Mutating a nanobody against a saccharopine dehydrogenase domain

The target is a saccharopine dehydrogenase NADP-binding domain-containing protein from Gammaproteobacteria.

Target sequence: MSRRIIFIGAAGEMCRLAIERFAKAKGDWELVLCDIRPELLSNLVENLPQGLATTQHLDLYDKQKLQAVVNGADLVVLGAGPYIRTSAPVIEACLEAKVPYLDF

Starting nanobody, numbered sequentially along the chain: QVQLVESGGGLVQAGGSLRLSCAASGITSSIRSVGWYRQAPGKERELVAGININRDGTYYADSVKGRFTISRDNAKNTVYLQMNSLKPEDTAVYYCAADVRGPPILPYWGQGTQVTVSS

Predicted complex (target, then binder):
């Protein structure tokens, strides 16, 4: 089974750089690109190898939807700022699901 | 392709217990997580409990913490929801849902099982 990496705020600059590195790596990755801006997600996926990534519209303050997304992950990468406000709900969801968390 | 079938619902008095089962069939090795949702009449469907299959992480809604326990039996491809100290407000149709590879918007859902808690 491939490793599922969830990017929250995927259309942001730091996430785009990380996603590009995963696209070049020789891993069995499934990237799930989450953002509140679905048009930006569509543009981002168009520039990636076919089948590497899927998109998910996600407001990280929607606790139930956030938790459902995190529950299926192997790693969560947060790139949606400002981190002083956004990190707590994402860290909480990751702690519940025992999923590693990373931000910038 | 995954199919989910819930069972174990029924009528129980307040303070009682029930165990729900979510039996999975098909390509079950692709399942990443299972969630139990419930929907009471006129209410939105809510996530009650969830389990990350690969990491054994569990989630519980605040309304059920300490009363409900999610677990799994990999040999039977089944996820359970043990519901103790049941209250009338737990009355709902309970659904299990599975997250697999692919579009994450619409996970696979079971048909639902009715739980009715009488006072």
């Amino acid at each position: 089974m491939s490793r599922r990496i969830i990017f929250i705020g995927a259309a942001g600059e730091m996430c785009r750089l990380a996603i590009e590195r995963f696209a070049k790596a020789k891993g069995d990755w499934e990237l799930v690109l989450c953002d509140i801006r679905p048009e930006l997600l569509s543009n981002l996926v168009e520039n990636l190898p076919q089948g590497l990534a899927t998109t998910q519209h996600l407001d990280l303050y929607d606790k139930q939807k956030l938790q459902a997304v995190v529950n299926g992950a192997d790693l969560v990468v947060l790139g949606a700022g400002p981190y002083i406000r956004t990190s707590a709900p994402v860290i909480e969801a990751c702690l519940e699901a025992k999923v590693p968390y990373l931000d910038f | 392709q995954v199919q989910l079938v819930e069972s174990g619902g029924g009528l129980v008095q307040a303070g009682g217990s029930l165990r729900l089962s979510c039996a999975a069939s098909g390509i079950t090795s692709s399942i990443r997580s299972v969630g139990w949702y419930r929907q009471a009449p006129g209410k939105e469907r809510e996530l009650v409990a969830g389990i990350n299959i690969n990491r054994d992480g569990t989630y519980y809604a605040d309304s059920v913490k300490g009363r409900f326990t999610i677990s799994r039996d990999n040999a039977k491809n089944t996820v359970y929801l043990q519901m103790n100290s049941l209250k009338p407000e737990d009355t709902a149709v309970y659904y299990c849902a599975a997250d697999v590879r692919g579009p994450p918007i619409l996970p696979y859902w079971g048909q639902g099982t009715q739980v009715t808690v009488s006072s």

All structures and binding outcomes here are computed predictions, and none comes from an experiment.

Problem: What does leucine in place of Arg32, in the binder's CDR1, do?

Solution: It is predicted to weaken binding greatly. Arg32 forms salt bridges with target Glu30 and Asp74, hydrogen-bonds to Ser2 and rests against Met1, Arg4 and Gly72. Leucine's side chain can make none of those polar bonds, which probably explains why the variant finds no reliable binding position. The starting sequence remains the working design.

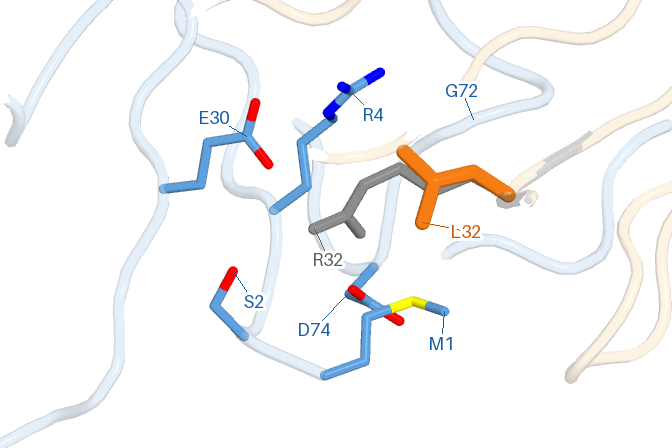
Leucine in place of Arg32 near target Ser2, Glu30 and Asp74; close-ups show old side chains gray, new ones orange and target residues blue. Throughout, dashed lines are the polar contacts of just the one model drawn; the text follows the consensus of the predictions, so the two can differ.

Problem: What about histidine in place of Asn52 (CDR2) with asparagine in place of Asp99 (CDR3)?

Solution: This variant is expected to be a stronger binder and becomes the working design. Position 52 trades hydrogen bonds to the target backbone at Asn71 and Ala73 for one at Ala97. Position 99 gives up a salt bridge with target Arg4, instead bonding to the backbone of Ala68 and touching Gly72. Binder Tyr37 gains a hydrogen bond to target Asn71, while binder Leu47 loses one to Gln64. The comparison cannot divide the credit between the mutations.

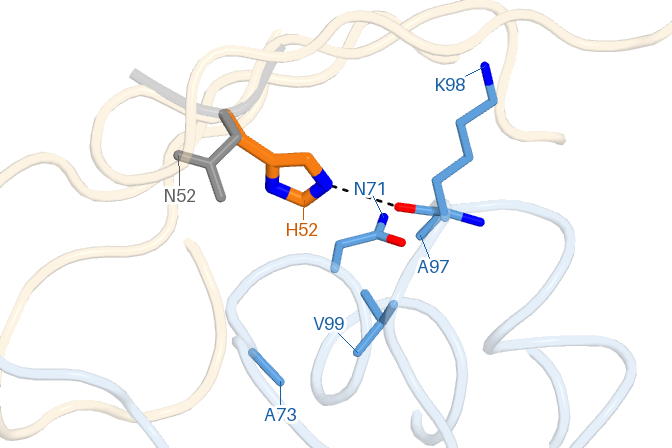
Histidine in place of Asn52, with target Asn71, Ala73 and Ala97.

Problem: How does the binder fare with methionine in place of Arg32, glutamine in place of Asn99 and aspartate in place of Val100 (CDR3)?

Solution: A much weaker binder is expected, with no dependable placement. Methionine cannot keep Arg32's salt bridges, and glutamine may be too long for Asn99's bond to target Ala68. Val100 bonds to target Arg4 through its backbone, so aspartate's role is unclear.

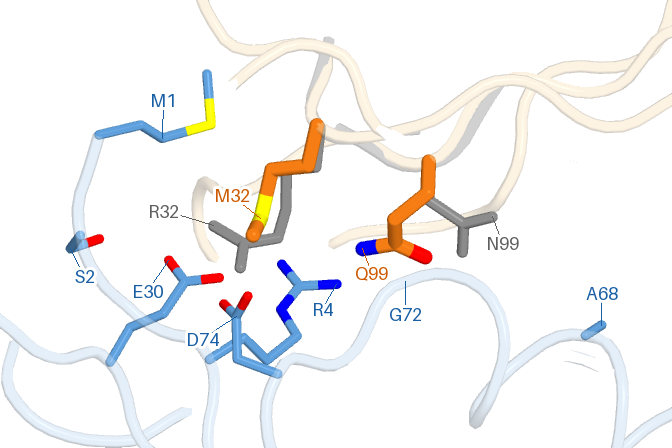
Methionine in place of Arg32 and glutamine in place of Asn99, with target Glu30, Ala68 and Asp74.

Problem: What if aspartate returns in place of Asn99 while His52 stays?

Solution: Binding is predicted to weaken sharply, and the old salt bridge is not convincingly recovered. Asparagine's amide can donate a hydrogen bond to the backbone carbonyl of target Ala68. Aspartate is similar in size but has no donor, a likely reason Asn99 matters alongside His52.

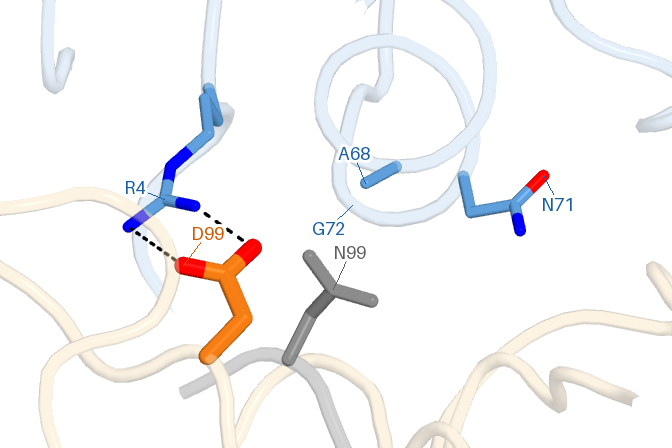
Aspartate in place of Asn99, with target Arg4, Ala68 and Asn71.

Problem: What follows from aspartate in place of Ser33 (CDR1), methionine in place of His52 and phenylalanine in place of Arg55 (CDR2)?

Solution: Together they are predicted to weaken binding severely, leaving the complex uncertain. The original residues hydrogen-bond to the target backbone at Asn71, Ala97 and Lys98, respectively, and Arg55 also pairs with target Asp74. None of the new side chains is a donor, though the loss cannot be assigned to any one.

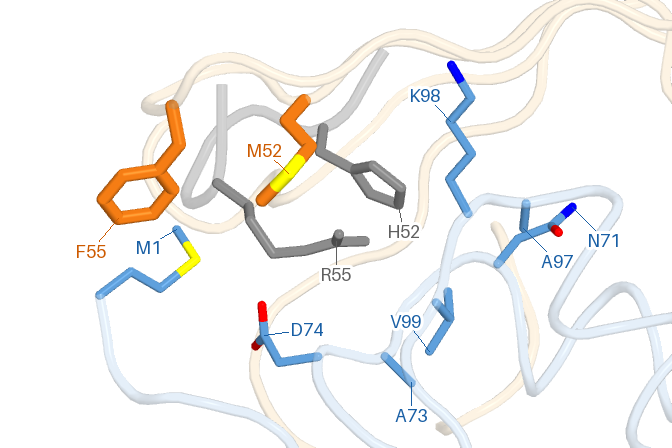
Methionine in place of His52 and phenylalanine in place of Arg55, with target Asp74, Ala97 and Lys98.

Problem: What is the effect of methionine in place of Asn99 and leucine in place of Pro107, both in CDR3?

Solution: The variant is expected to be a far weaker binder and has no settled position. Both original residues meet target Ala68, Asn99 by hydrogen bonding and Pro107 by packing. Methionine removes the donor, and losing proline may loosen the loop.

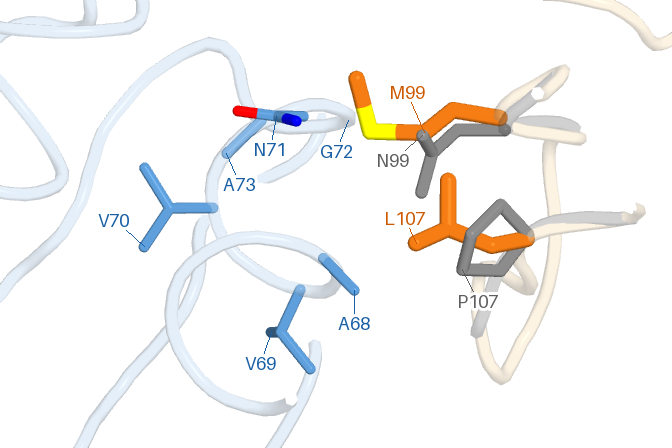
Methionine in place of Asn99 and leucine in place of Pro107, near target Ala68 and Gly72.

Problem: What happens with leucine in place of Tyr59 (CDR2) and threonine in place of Gly102 (CDR3)?

Solution: Predicted binding weakens greatly, and no clear arrangement emerges. Tyr59 lies against target Ala97 and Lys98, while Gly102's backbone bonds to target Arg4 and Glu30. Leucine lacks the flat ring, and threonine may disturb a backbone shape that glycine adopts easily.

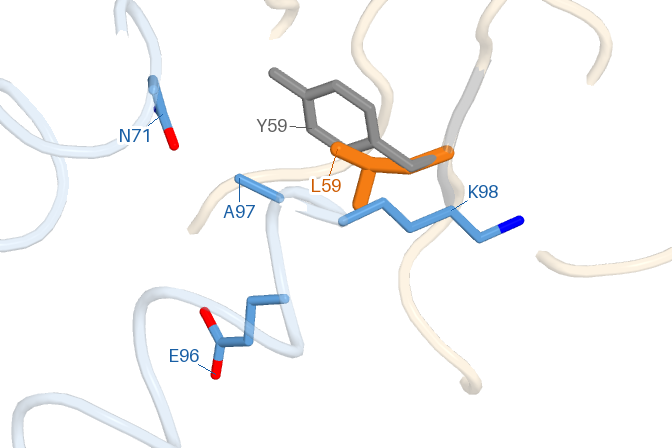
Leucine in place of Tyr59, with target Ala97 and Lys98.

Problem: And phenylalanine in place of Tyr59?

Solution: This mutation is predicted to strengthen binding and joins the working design. The ring keeps its contacts with target Ala97 and Lys98 and adds Asn71 and Glu96, while binder Arg101 now touches target Met1. Tyrosine's hydroxyl had no hydrogen bond to the target, so removing it may let the ring sit more snugly.

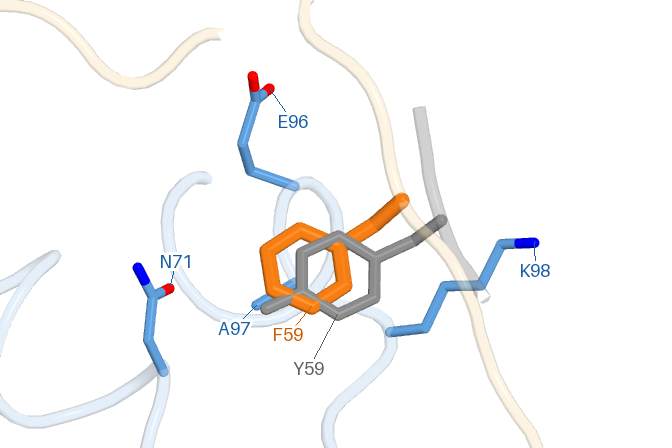
Phenylalanine in place of Tyr59, with target Asn71, Glu96, Ala97 and Lys98.

Problem: What comes of serine in place of Phe59, glutamate in place of Gly102 and glycine in place of Leu106 (CDR3)?

Solution: Expect a much weaker binder, without a credible placement. Serine and glycine remove the bulk that Phe59 sets against target Glu96 to Lys98 and Leu106 against target Lys65. Glutamate may also be repelled by target Glu30.

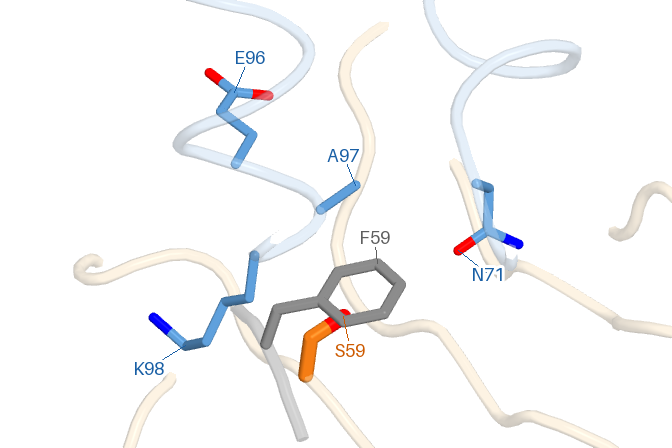
Serine in place of Phe59, with target Glu96, Ala97 and Lys98.

Problem: What about phenylalanine in place of Asn54 (CDR2), tyrosine in place of Gly102 and valine in place of Pro103 (CDR3)?

Solution: These are predicted to weaken binding substantially, and the binder's position becomes unreliable. Asn54 contacts target Met1, and Pro103 only grazes target Thr54. Replacing the glycine-proline pair could reshape the loop and disrupt Gly102's backbone bonds, but that is not tested separately.

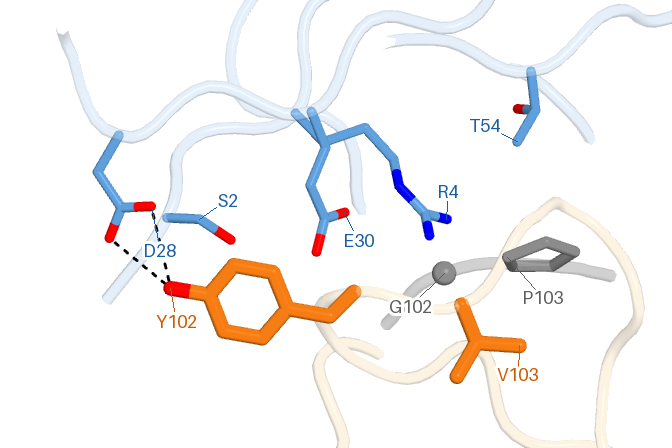
Tyrosine in place of Gly102 and valine in place of Pro103, with target Arg4, Glu30 and Thr54.

Problem: How does a variant do with threonine in place of Ser30 (CDR1), glutamate in place of Arg55 and alanine in place of Gly102?

Solution: It is expected to be a far weaker binder, with no well-defined complex. Ser30 merely brushes target Met1. Likelier causes are glutamate facing target Asp74, where Arg55 made a salt bridge, or alanine constraining the backbone beside target Arg4 and Glu30.

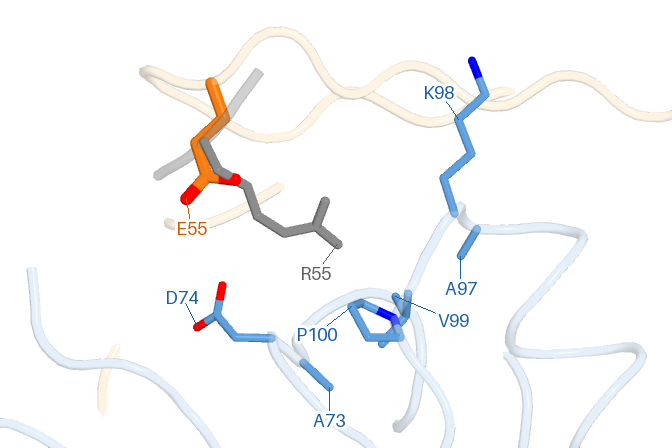
Glutamate in place of Arg55, with target Asp74 and Lys98.

Problem: What do lysine in place of Arg55 and methionine in place of Leu106 do?

Solution: Although conservative, they are predicted to weaken binding greatly, and no trustworthy placement remains. Arginine's broad tip may reach both target Asp74 and the Lys98 backbone in a way lysine cannot. Alternatively, methionine may fit against target Lys65 less well than leucine.

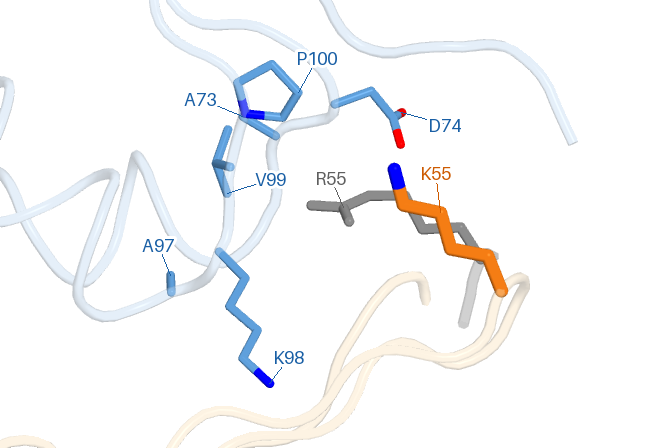
Lysine in place of Arg55, with target Asp74 and Lys98.

Problem: What results from aspartate in place of Gly57 (CDR2), histidine in place of Arg101 and lysine in place of Pro104 (both CDR3)?

Solution: A stronger binder is expected, and all three enter the working design. Gly57 had no lasting contact, whereas Asp57 forms a salt bridge with target Lys98. His101 keeps Arg101's contact with target Met1 and adds hydrogen bonds to Ser2 and Glu30. Lys104 just skims target Arg4, where Pro104 had no consistent contact. Binder His52 and Asn99 also gain bonds to the target backbone, at Lys98 and Asn71, while binder Thr58 loses one to Lys98. Asp57 and His101 seem the likeliest contributors, but neither is isolated.

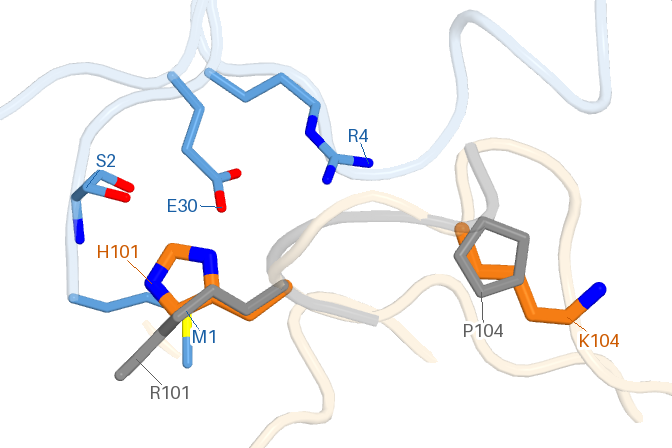
Histidine in place of Arg101 and lysine in place of Pro104, with target Met1, Ser2, Arg4 and Glu30.

Problem: What happens with valine in place of Phe59 and glutamine in place of Leu106?

Solution: The pair is predicted to weaken binding sharply, leaving the binder's placement in doubt. Valine probably covers too little of target Glu96, Ala97 and Lys98, and glutamine puts a polar group where leucine rested against target Lys65.

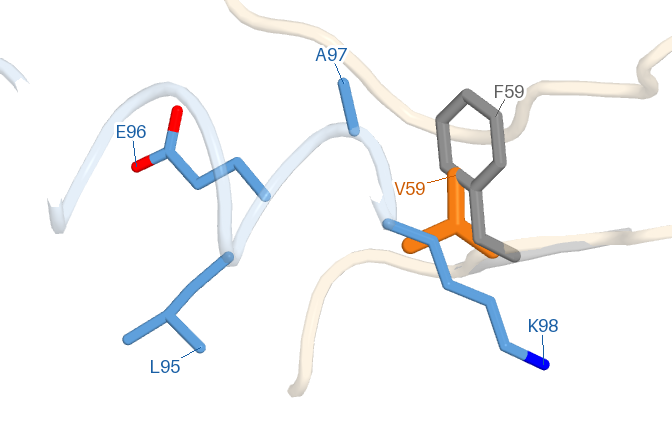
Valine in place of Phe59, with target Glu96, Ala97 and Lys98.

Problem: What about tryptophan in place of Phe59?

Solution: This too is expected to be a much weaker binder. Tryptophan still touches target Ala97 and Lys98 but loses Glu96. Binder His52 loses both bonds to the target backbone, and binder Ser33 loses its bond to target Gly72, suggesting that the larger ring displaces its neighbors.

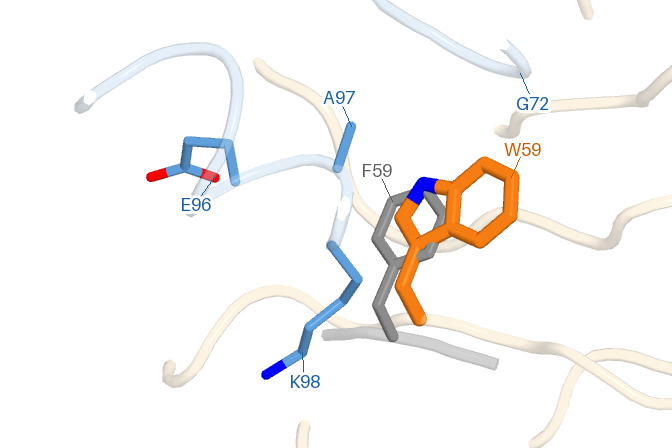
Tryptophan in place of Phe59, with target Gly72, Glu96, Ala97 and Lys98.

Problem: In the current working design, what does aspartate in place of Asn99 do?

Solution: Again it is predicted to weaken binding greatly, with no convincing complex. Asn99 now bonds to the target backbone at both Ala68 and Asn71, and the missing amide donor remains the likely explanation.

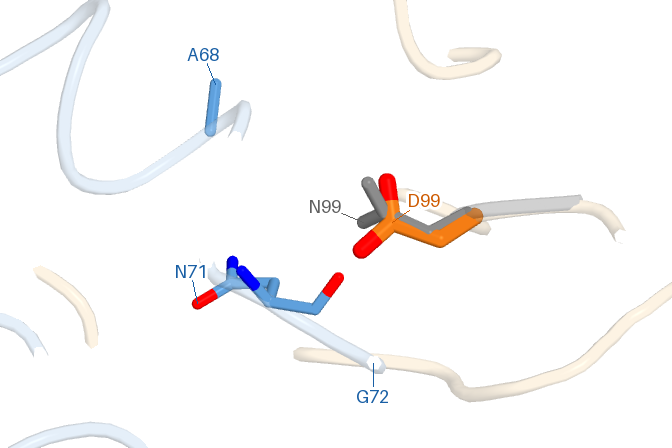
Aspartate in place of Asn99, with target Ala68, Asn71 and Gly72.

The best design carries His52, Asp57, Phe59, Asn99, His101 and Lys104. It has a confidently modelled interface and is expected to be a far stronger binder than the starting nanobody.

Final sequence: QVQLVESGGGLVQAGGSLRLSCAASGITSSIRSVGWYRQAPGKERELVAGIHINRDDTFYADSVKGRFTISRDNAKNTVYLQMNSLKPEDTAVYYCAANVHGPKILPYWGQGTQVTVSS

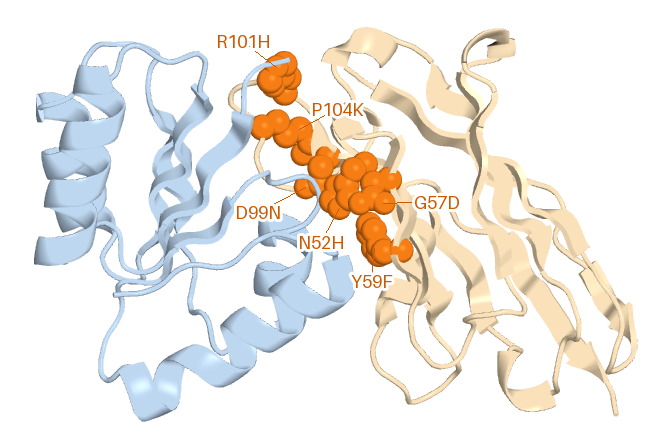
The final complex, with the target pale blue, the binder pale orange and side chains that differ from the start as orange spheres.

Against this target, the predictions favor arginine at binder position 32 for target Glu30 and Asp74, asparagine at 99 for the backbone of target Ala68 and Asn71, and phenylalanine at 59 against target Glu96 to Lys98. Single mutations support these three. Evidence from combined mutations also favors His52, Arg55 and Asp57 around target Lys98, His101 and Gly102 beside target Glu30, and Leu106 against target Lys65. The predictions argue against removing the arginines' charge, putting aspartate at 99, or giving position 59 tryptophan or a nonaromatic side chain. Replacing Gly102 also looks risky, though it is never tested alone.